# Designing a minibinder for a DUF424 protein

The target is a DUF424 domain-containing protein from Methanomicrobiaceae, and the sequence used here may be a single domain of it. The binding site consists mostly of strands, with a short helical stretch and some loops.

Target sequence: MYLKIHRIPGTGGIVAVCDRDLLNRTLRHGEMEICVSETFYGTGEAGRDEVVKALKSAGNINLIGKQAVSVAIECGVLAEGAYILIDGVPHAQIYQA

Starting minibinder, 63 residues: QLRIVKEDGKKILYYEKYEFEILQQGLAPGDPDWIFYAVRDIKTKEVYMVKVHKKTDEVEFLN

Predicted structure:
């Protein structure tokens, strides 16, 4: 999985996680395009434990891919079924109030 | 008041005094009428998360 943490002033930032095979792909959802960009998801691979630590400290989370969504569900930051399919790919946006 | 413009392969979100490069979009099943944007202020390079209502263009900053 690729992991990138984007800082936000006064918050836990944005944690972006994508599956390794999705990087640099463009997915379509109706008229909306979602680019799995290196700018947002980075090029740094991270293991499950590193991803879990980042997810639990995040203010906002953006996940794309079956593996990324599964890890978030397993570690308790995402409820089962609380994702959508974009081009058949699981995606979730998580916001902590 | 909100405006999203595609310029030179980038998407720029203009809102009030802000000029934001859109880094990514997101959707949440619990908020189907909203699009979530990860954005970067062009001047300060600070990153924000905002959500925009699909029909009204209402903007909320998510901290």

At the start, binder Q24 and Q25 hydrogen-bond to the target backbone at C35 and E33. A binder loop containing L27, A28 and P29 rests against the target, while binder F36, A38 and M49 add contacts from two further strands.

All structures and binding changes here come from computation, and none has been checked by measurement. Each design is made from the reference, the best design so far, and compared with it.

## 1. L62W

Is the L62W design predicted to bind less well than the reference? Yes, less well, so the edit is dropped.

Binder L62 sits in the C-terminal loop and leans on target Y95. Tryptophan meets the same tyrosine and finds no new partner for its larger surface. The contacts do not explain the decline.

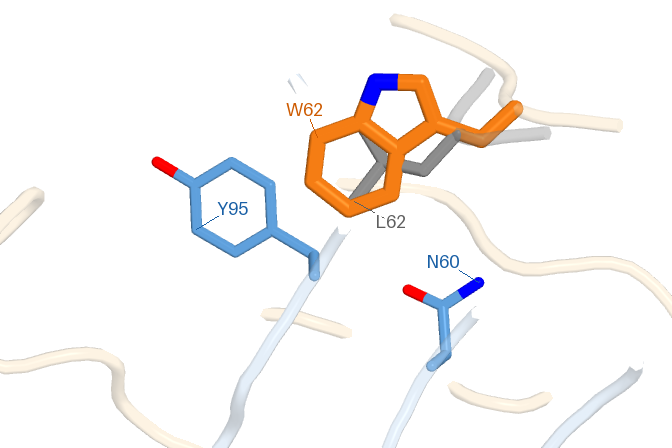
Binder edit L62W, with the old side chain in gray, the new one in orange, and target N60 and Y95 in blue. Dashes in these pictures mark polar contacts in a single prediction; a bond that most other predictions lack is treated as absent in the text.

## 2. F36L

How does predicted affinity change with F36L? It falls, and the reference keeps F36.

On the binder's fourth strand, F36 lies against target Q93 and Y95. Leucine touches both, but probably covers them less well than a flat aromatic ring. Contacts also rearrange elsewhere, including the loss of a hydrogen bond from the binder's L27 backbone to target H91.

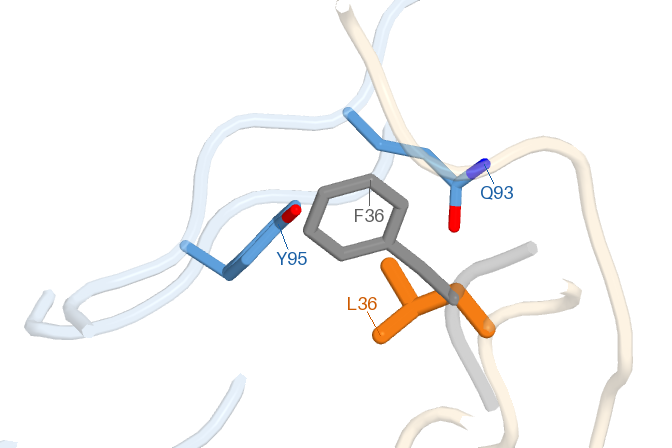
Binder edit F36L beside target Q93 and Y95.

## 3. Q24R

How does the Q24R design bind compared with the reference? It is predicted to bind far more weakly and is set aside.

Binder Q24, on the third strand, hydrogen-bonds to the backbone of target C35 and touches target F40. With arginine, the binder can no longer be placed reliably. A longer, positively charged side chain may not fit where the neutral amide does.

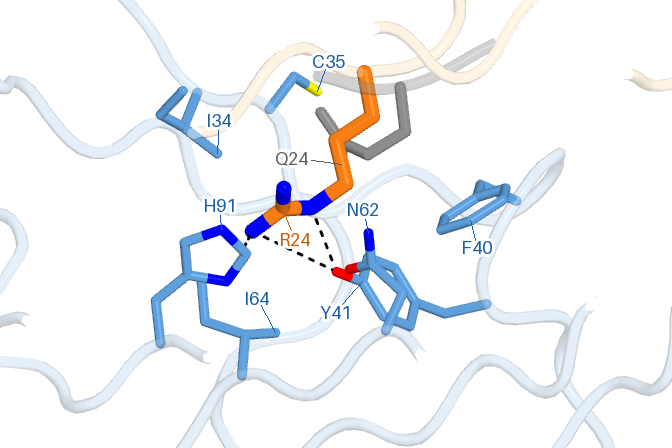
Binder edit Q24R among target residues including C35, F40, Y41 and N62.

## 4. F36I, A38M and Y48R

How does binding shift, if at all, with F36I, A38M and Y48R? Predicted binding shifts sharply downward, and none of the edits is kept.

In the reference, binder F36 meets target Q93 and Y95, and its strand neighbor A38 meets target F40. Binder Y48, on the fifth strand, only grazes target I8 and I14. The edited complex is too uncertain to interpret. Losing aromatic rings or crowding target F40 could matter, but no single edit can be blamed.

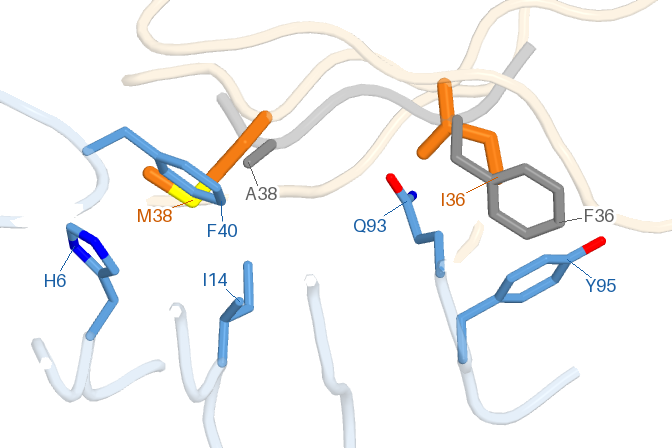
Binder edits A38M and F36I with target H6, I14, F40, Q93 and Y95.

## 5. L62Q

Is the L62Q design expected to bind less well than the reference? No, about as well, and the reference stays unchanged.

Binder position 62 gives up its packing against target Y95, and its backbone hydrogen-bonds to target N60. Binder N63 also reaches target I8. These gains may offset the loss, which suggests that leucine is not essential here.

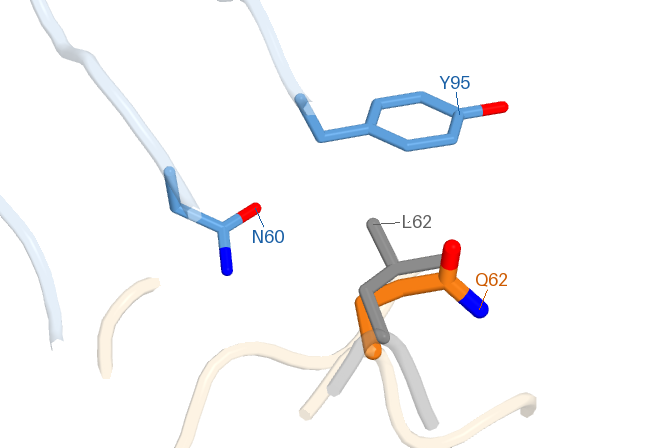
Binder edit L62Q near target N60 and Y95.

## 6. A28E, P29Y and A38V

What happens to predicted affinity with A28E, P29Y and A38V? It falls, so all three are discarded.

In the binder loop, A28 touches target Q93, whereas glutamate finds no lasting partner. Binder P29 rests on target A82, Y83 and I84, while tyrosine meets target I84 and Q93. Valine at binder position 38 still touches target F40.

Despite some new packing elsewhere, binder Q24, Q25 and L27 lose their hydrogen bonds to target C35, E33 and H91. The edits together may unseat this stretch of the binder.

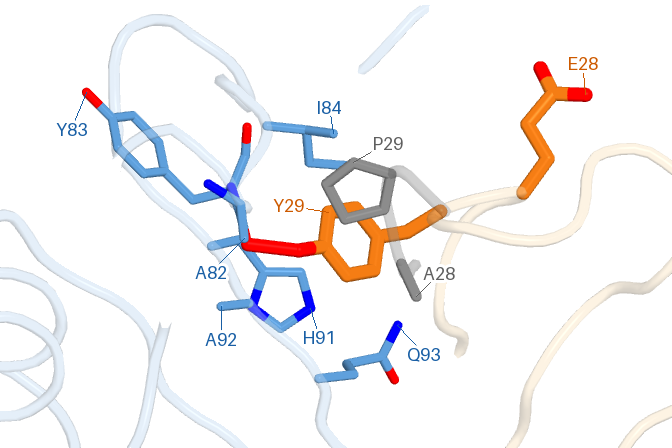
Binder edits P29Y and A28E with target residues including A82, Y83, I84 and Q93.

## 7. F36Q

Compared with the reference, how does the F36Q design bind? It is computed to bind much more weakly, so F36 stays.

Glutamine puts a flexible polar group where the binder's ring covers target Q93 and Y95, and no dependable bound arrangement emerges. Since leucine costs less, this position seems to need a nonpolar surface, preferably an aromatic one.

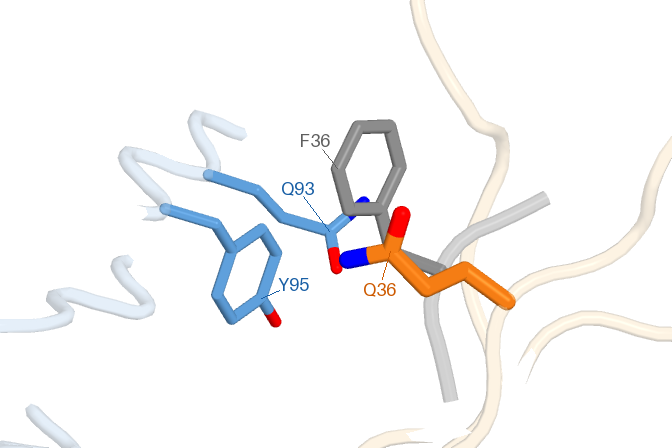
Binder edit F36Q beside target Q93 and Y95.

## 8. Q24K, Y48R and L62K

Do Q24K, Y48R and L62K shift binding, and in which direction? Modelled binding shifts far downward, and the edits are dropped.

Positive charges replace binder Q24, which meets target C35 and F40, binder Y48, at the edge of target I8 and I14, and binder L62, against target Y95. The new contacts cannot be established. Lysine at position 24 may share arginine's difficulty, though this combination does not isolate it.

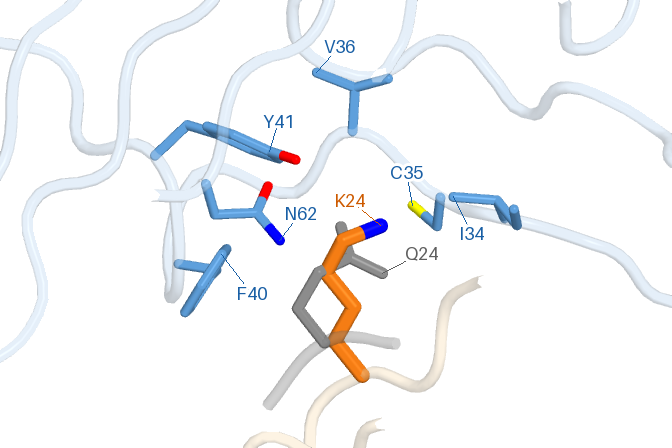
Binder edit Q24K among target residues including C35, F40, Y41 and N62.

## 9. A38Y

Is the A38Y design predicted to bind less well than the reference? Yes, less well, and alanine is retained.

Binder A38 touches only target F40. Tyrosine also reaches target I14, N62 and Q93, hydrogen-bonding to the last two. Meanwhile, binder L27's backbone bond to target Q93 no longer involves that residue's backbone, and binder P29 leaves target A82. The bulky ring may gain its contacts at the expense of the surrounding fit.

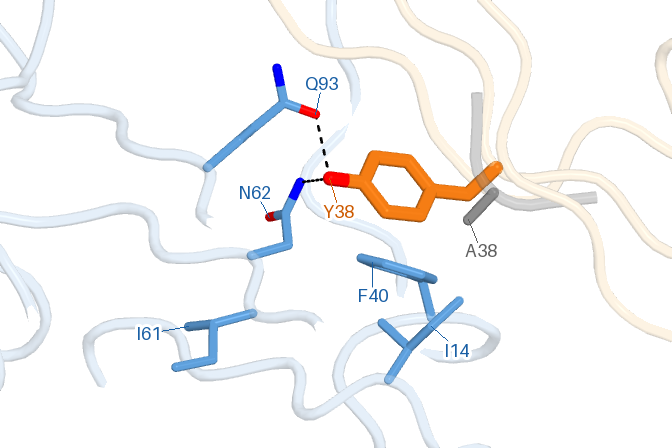
Binder edit A38Y with target I14, F40, I61, N62 and Q93.

## 10. E46I

What does E46I do to predicted affinity? It lowers it, so E46 remains.

Neither glutamate nor isoleucine at this position on the binder's fifth strand makes a persistent target contact. Elsewhere, binder Q24 gains packing against target Y41, and the backbone bond between binder L27 and target Q93 disappears. The effect may be indirect, as no contact at the edited position explains it.

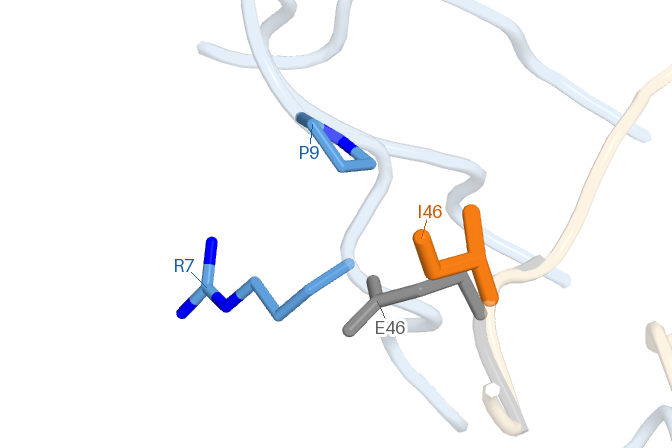
Binder edit E46I with target R7 and P9.

## 11. Q24L and M49S

How does the design with Q24L and M49S bind relative to the reference? It is predicted to bind far more weakly, and neither edit is kept.

Leucine cannot make binder Q24's side-chain hydrogen bond to target C35. On the binder's fifth strand, serine is probably too short to replace M49 against target I14 and N60. Either loss could contribute, but the binder's placement is too uncertain to tell.

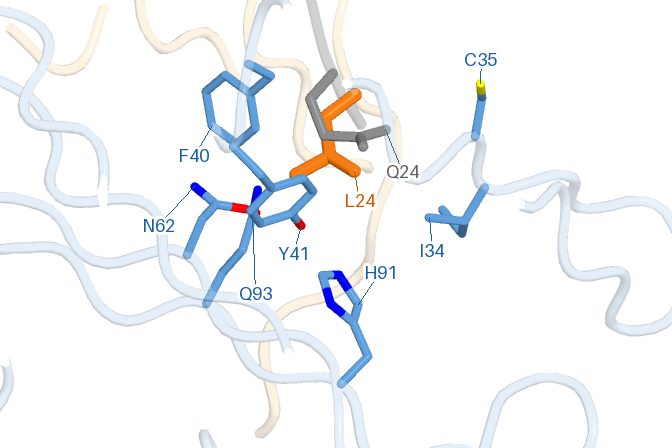
Binder edit Q24L among target residues including C35, F40, Y41 and N62.

## 12. L27F

Which way, if any, does binding shift with L27F? Predicted binding shifts upward, and this design becomes the reference.

In the binder loop, L27 nestles against target H29, M32 and I84. Phenylalanine keeps these partners and extends the packing to target I34, I86 and H91. Its backbone still bonds to target H91, though no longer to Q93, and binder Q25 gains contact with target I34. The ring probably fills this largely nonpolar patch more completely.

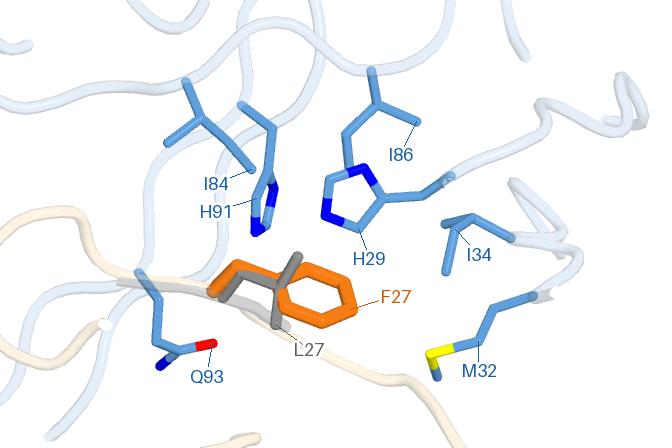
Binder edit L27F with target H29, M32, I34, I84, I86, H91 and Q93.

## 13. Q24M and D31G

Is the design with Q24M and D31G expected to bind less well than the reference? Yes, much less well, so only L27F carries forward.

In this reference, binder Q24 hydrogen-bonds to target C35 and Y41 and lies against target F40 and Y41. Binder loop residue D31 just brushes target Y95. The edits leave no trustworthy model of the complex. Methionine lacks the amide and glycine may loosen the loop, but their effects cannot be separated.

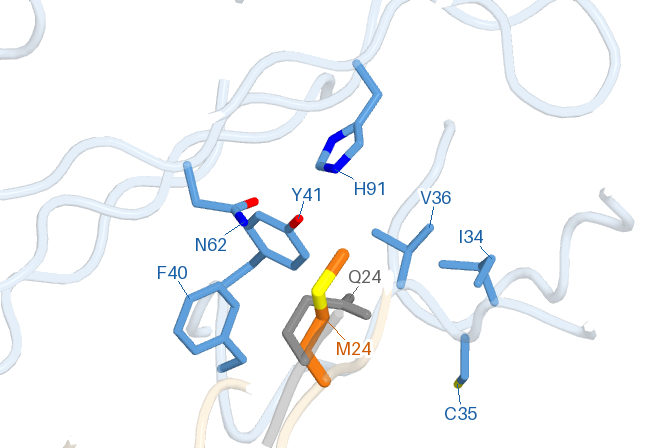
Binder edit Q24M among target residues including C35, F40, Y41 and N62.

## 14. P29A and D31E

How does predicted affinity respond to P29A and D31E? It rises, and both join L27F in the reference.

Alanine at binder position 29 keeps proline's contacts with target A82 and Y83 but loses I84. Binder E31 hydrogen-bonds to target Y95, which aspartate scarcely reaches, and binder F27 regains the backbone bond to target Q93. Glutamate's extra carbon plausibly supplies the reach, and removing proline may let the loop settle. Neither edit is tested alone.

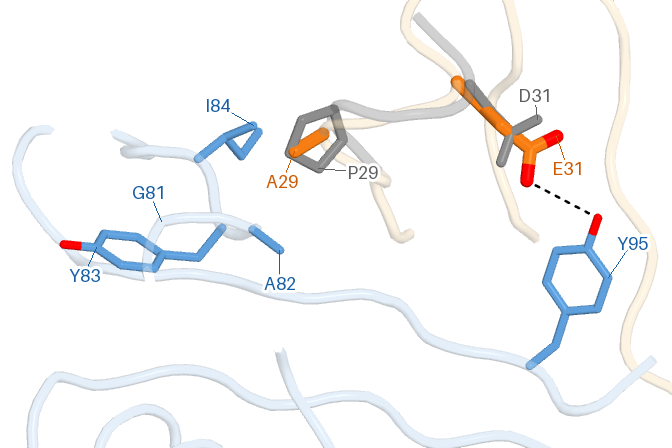
Binder edits P29A and D31E with target G81, A82, Y83, I84 and Y95.

## 15. Q24N and A38G

How does the design with Q24N and A38G bind compared with the reference? It is modelled as binding more weakly and is not adopted.

Binder N24 stays against target F40 but trades the hydrogen bond to target C35 for one to Y41. Glycine at binder position 38 nearly loses alanine's contact with target F40. Binder L23 and A28 gain contacts, but binder Q25 and F27 part from target I34, and F27 also from target I86. The lost nonpolar packing may explain the decline, with either edit contributing.

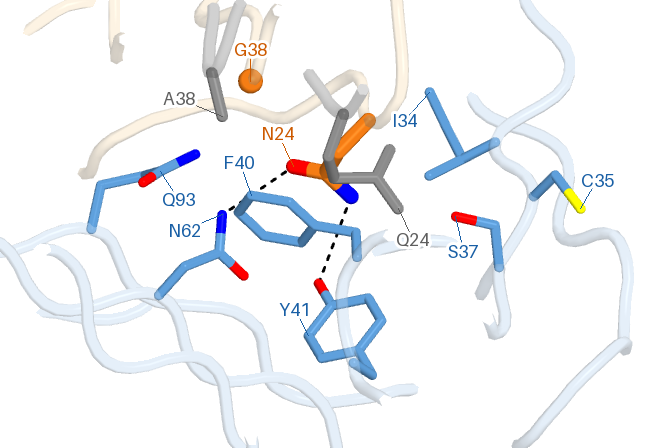
Binder edits Q24N and A38G with target residues including I34, C35, F40 and Y41.

## 16. Q24N, Q25I and N63T

How does binding shift, if at all, with Q24N, Q25I and N63T? Computed binding shifts upward, and all three enter the reference.

Binder N24 gives up the bond to target C35, keeps touching target F40, and hydrogen-bonds to target Y41 and N62. Next along the strand, binder I25 loses glutamine's bond to target E33 but offers a wholly nonpolar side chain to target M32 and I34. At the binder's end, T63 rests on target I8, whereas N63 only skims target T11 and N60.

No edit can take sole credit. Q24N also appears in design 15, so the accompanying edits evidently matter.

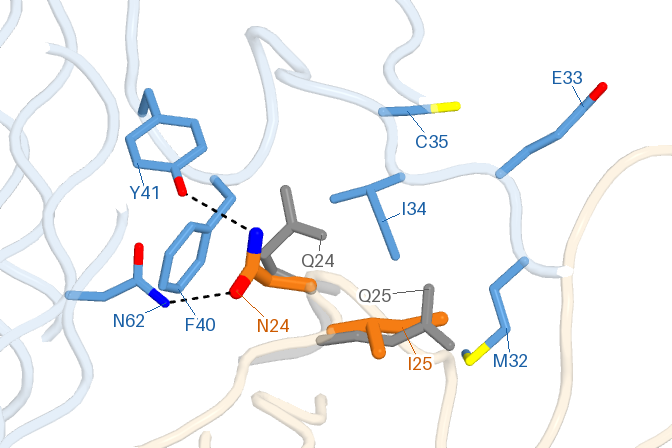
Binder edits Q24N and Q25I with target residues including M32, I34, F40, Y41 and N62.

## What this target wants from a binder

Design 16 is the best overall and is predicted to bind far better than the start. It carries Q24N, Q25I, L27F, P29A, D31E and N63T.

Final sequence: QLRIVKEDGKKILYYEKYEFEILNIGFAAGEPDWIFYAVRDIKTKEVYMVKVHKKTDEVEFLT

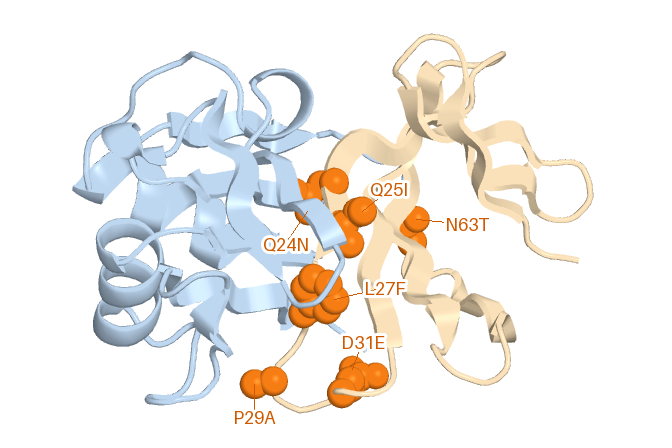
The final complex, with the target in pale blue, the binder in pale orange, and side chains that differ from the start as orange spheres.

The predictions favor phenylalanine at binder position 27, filling the patch around target M32, I34, I84 and I86, and at binder position 36, covering target Q93 and Y95. Beside target F40, they favor a neutral amide at binder position 24 for hydrogen bonding and a small alanine at 38.

Support for the other choices comes from combined edits. These are binder I25 against target M32 and I34, binder A29 beside target A82 and Y83, binder E31 reaching target Y95, and binder T63 on target I8. The best design also retains binder M49 against target I14, N60 and Q93. Binder position 62 accepts leucine or glutamine.

In the binder, the predictions argue against arginine at 24, leucine or especially glutamine at 36, tyrosine at 38, isoleucine at 46 and tryptophan at 62. Lysine or nonpolar side chains at 24, and other replacements at 38, also fare poorly, though only combinations test them. Added bulk appears to help when it fills a nonpolar patch and leaves the neighboring packing intact.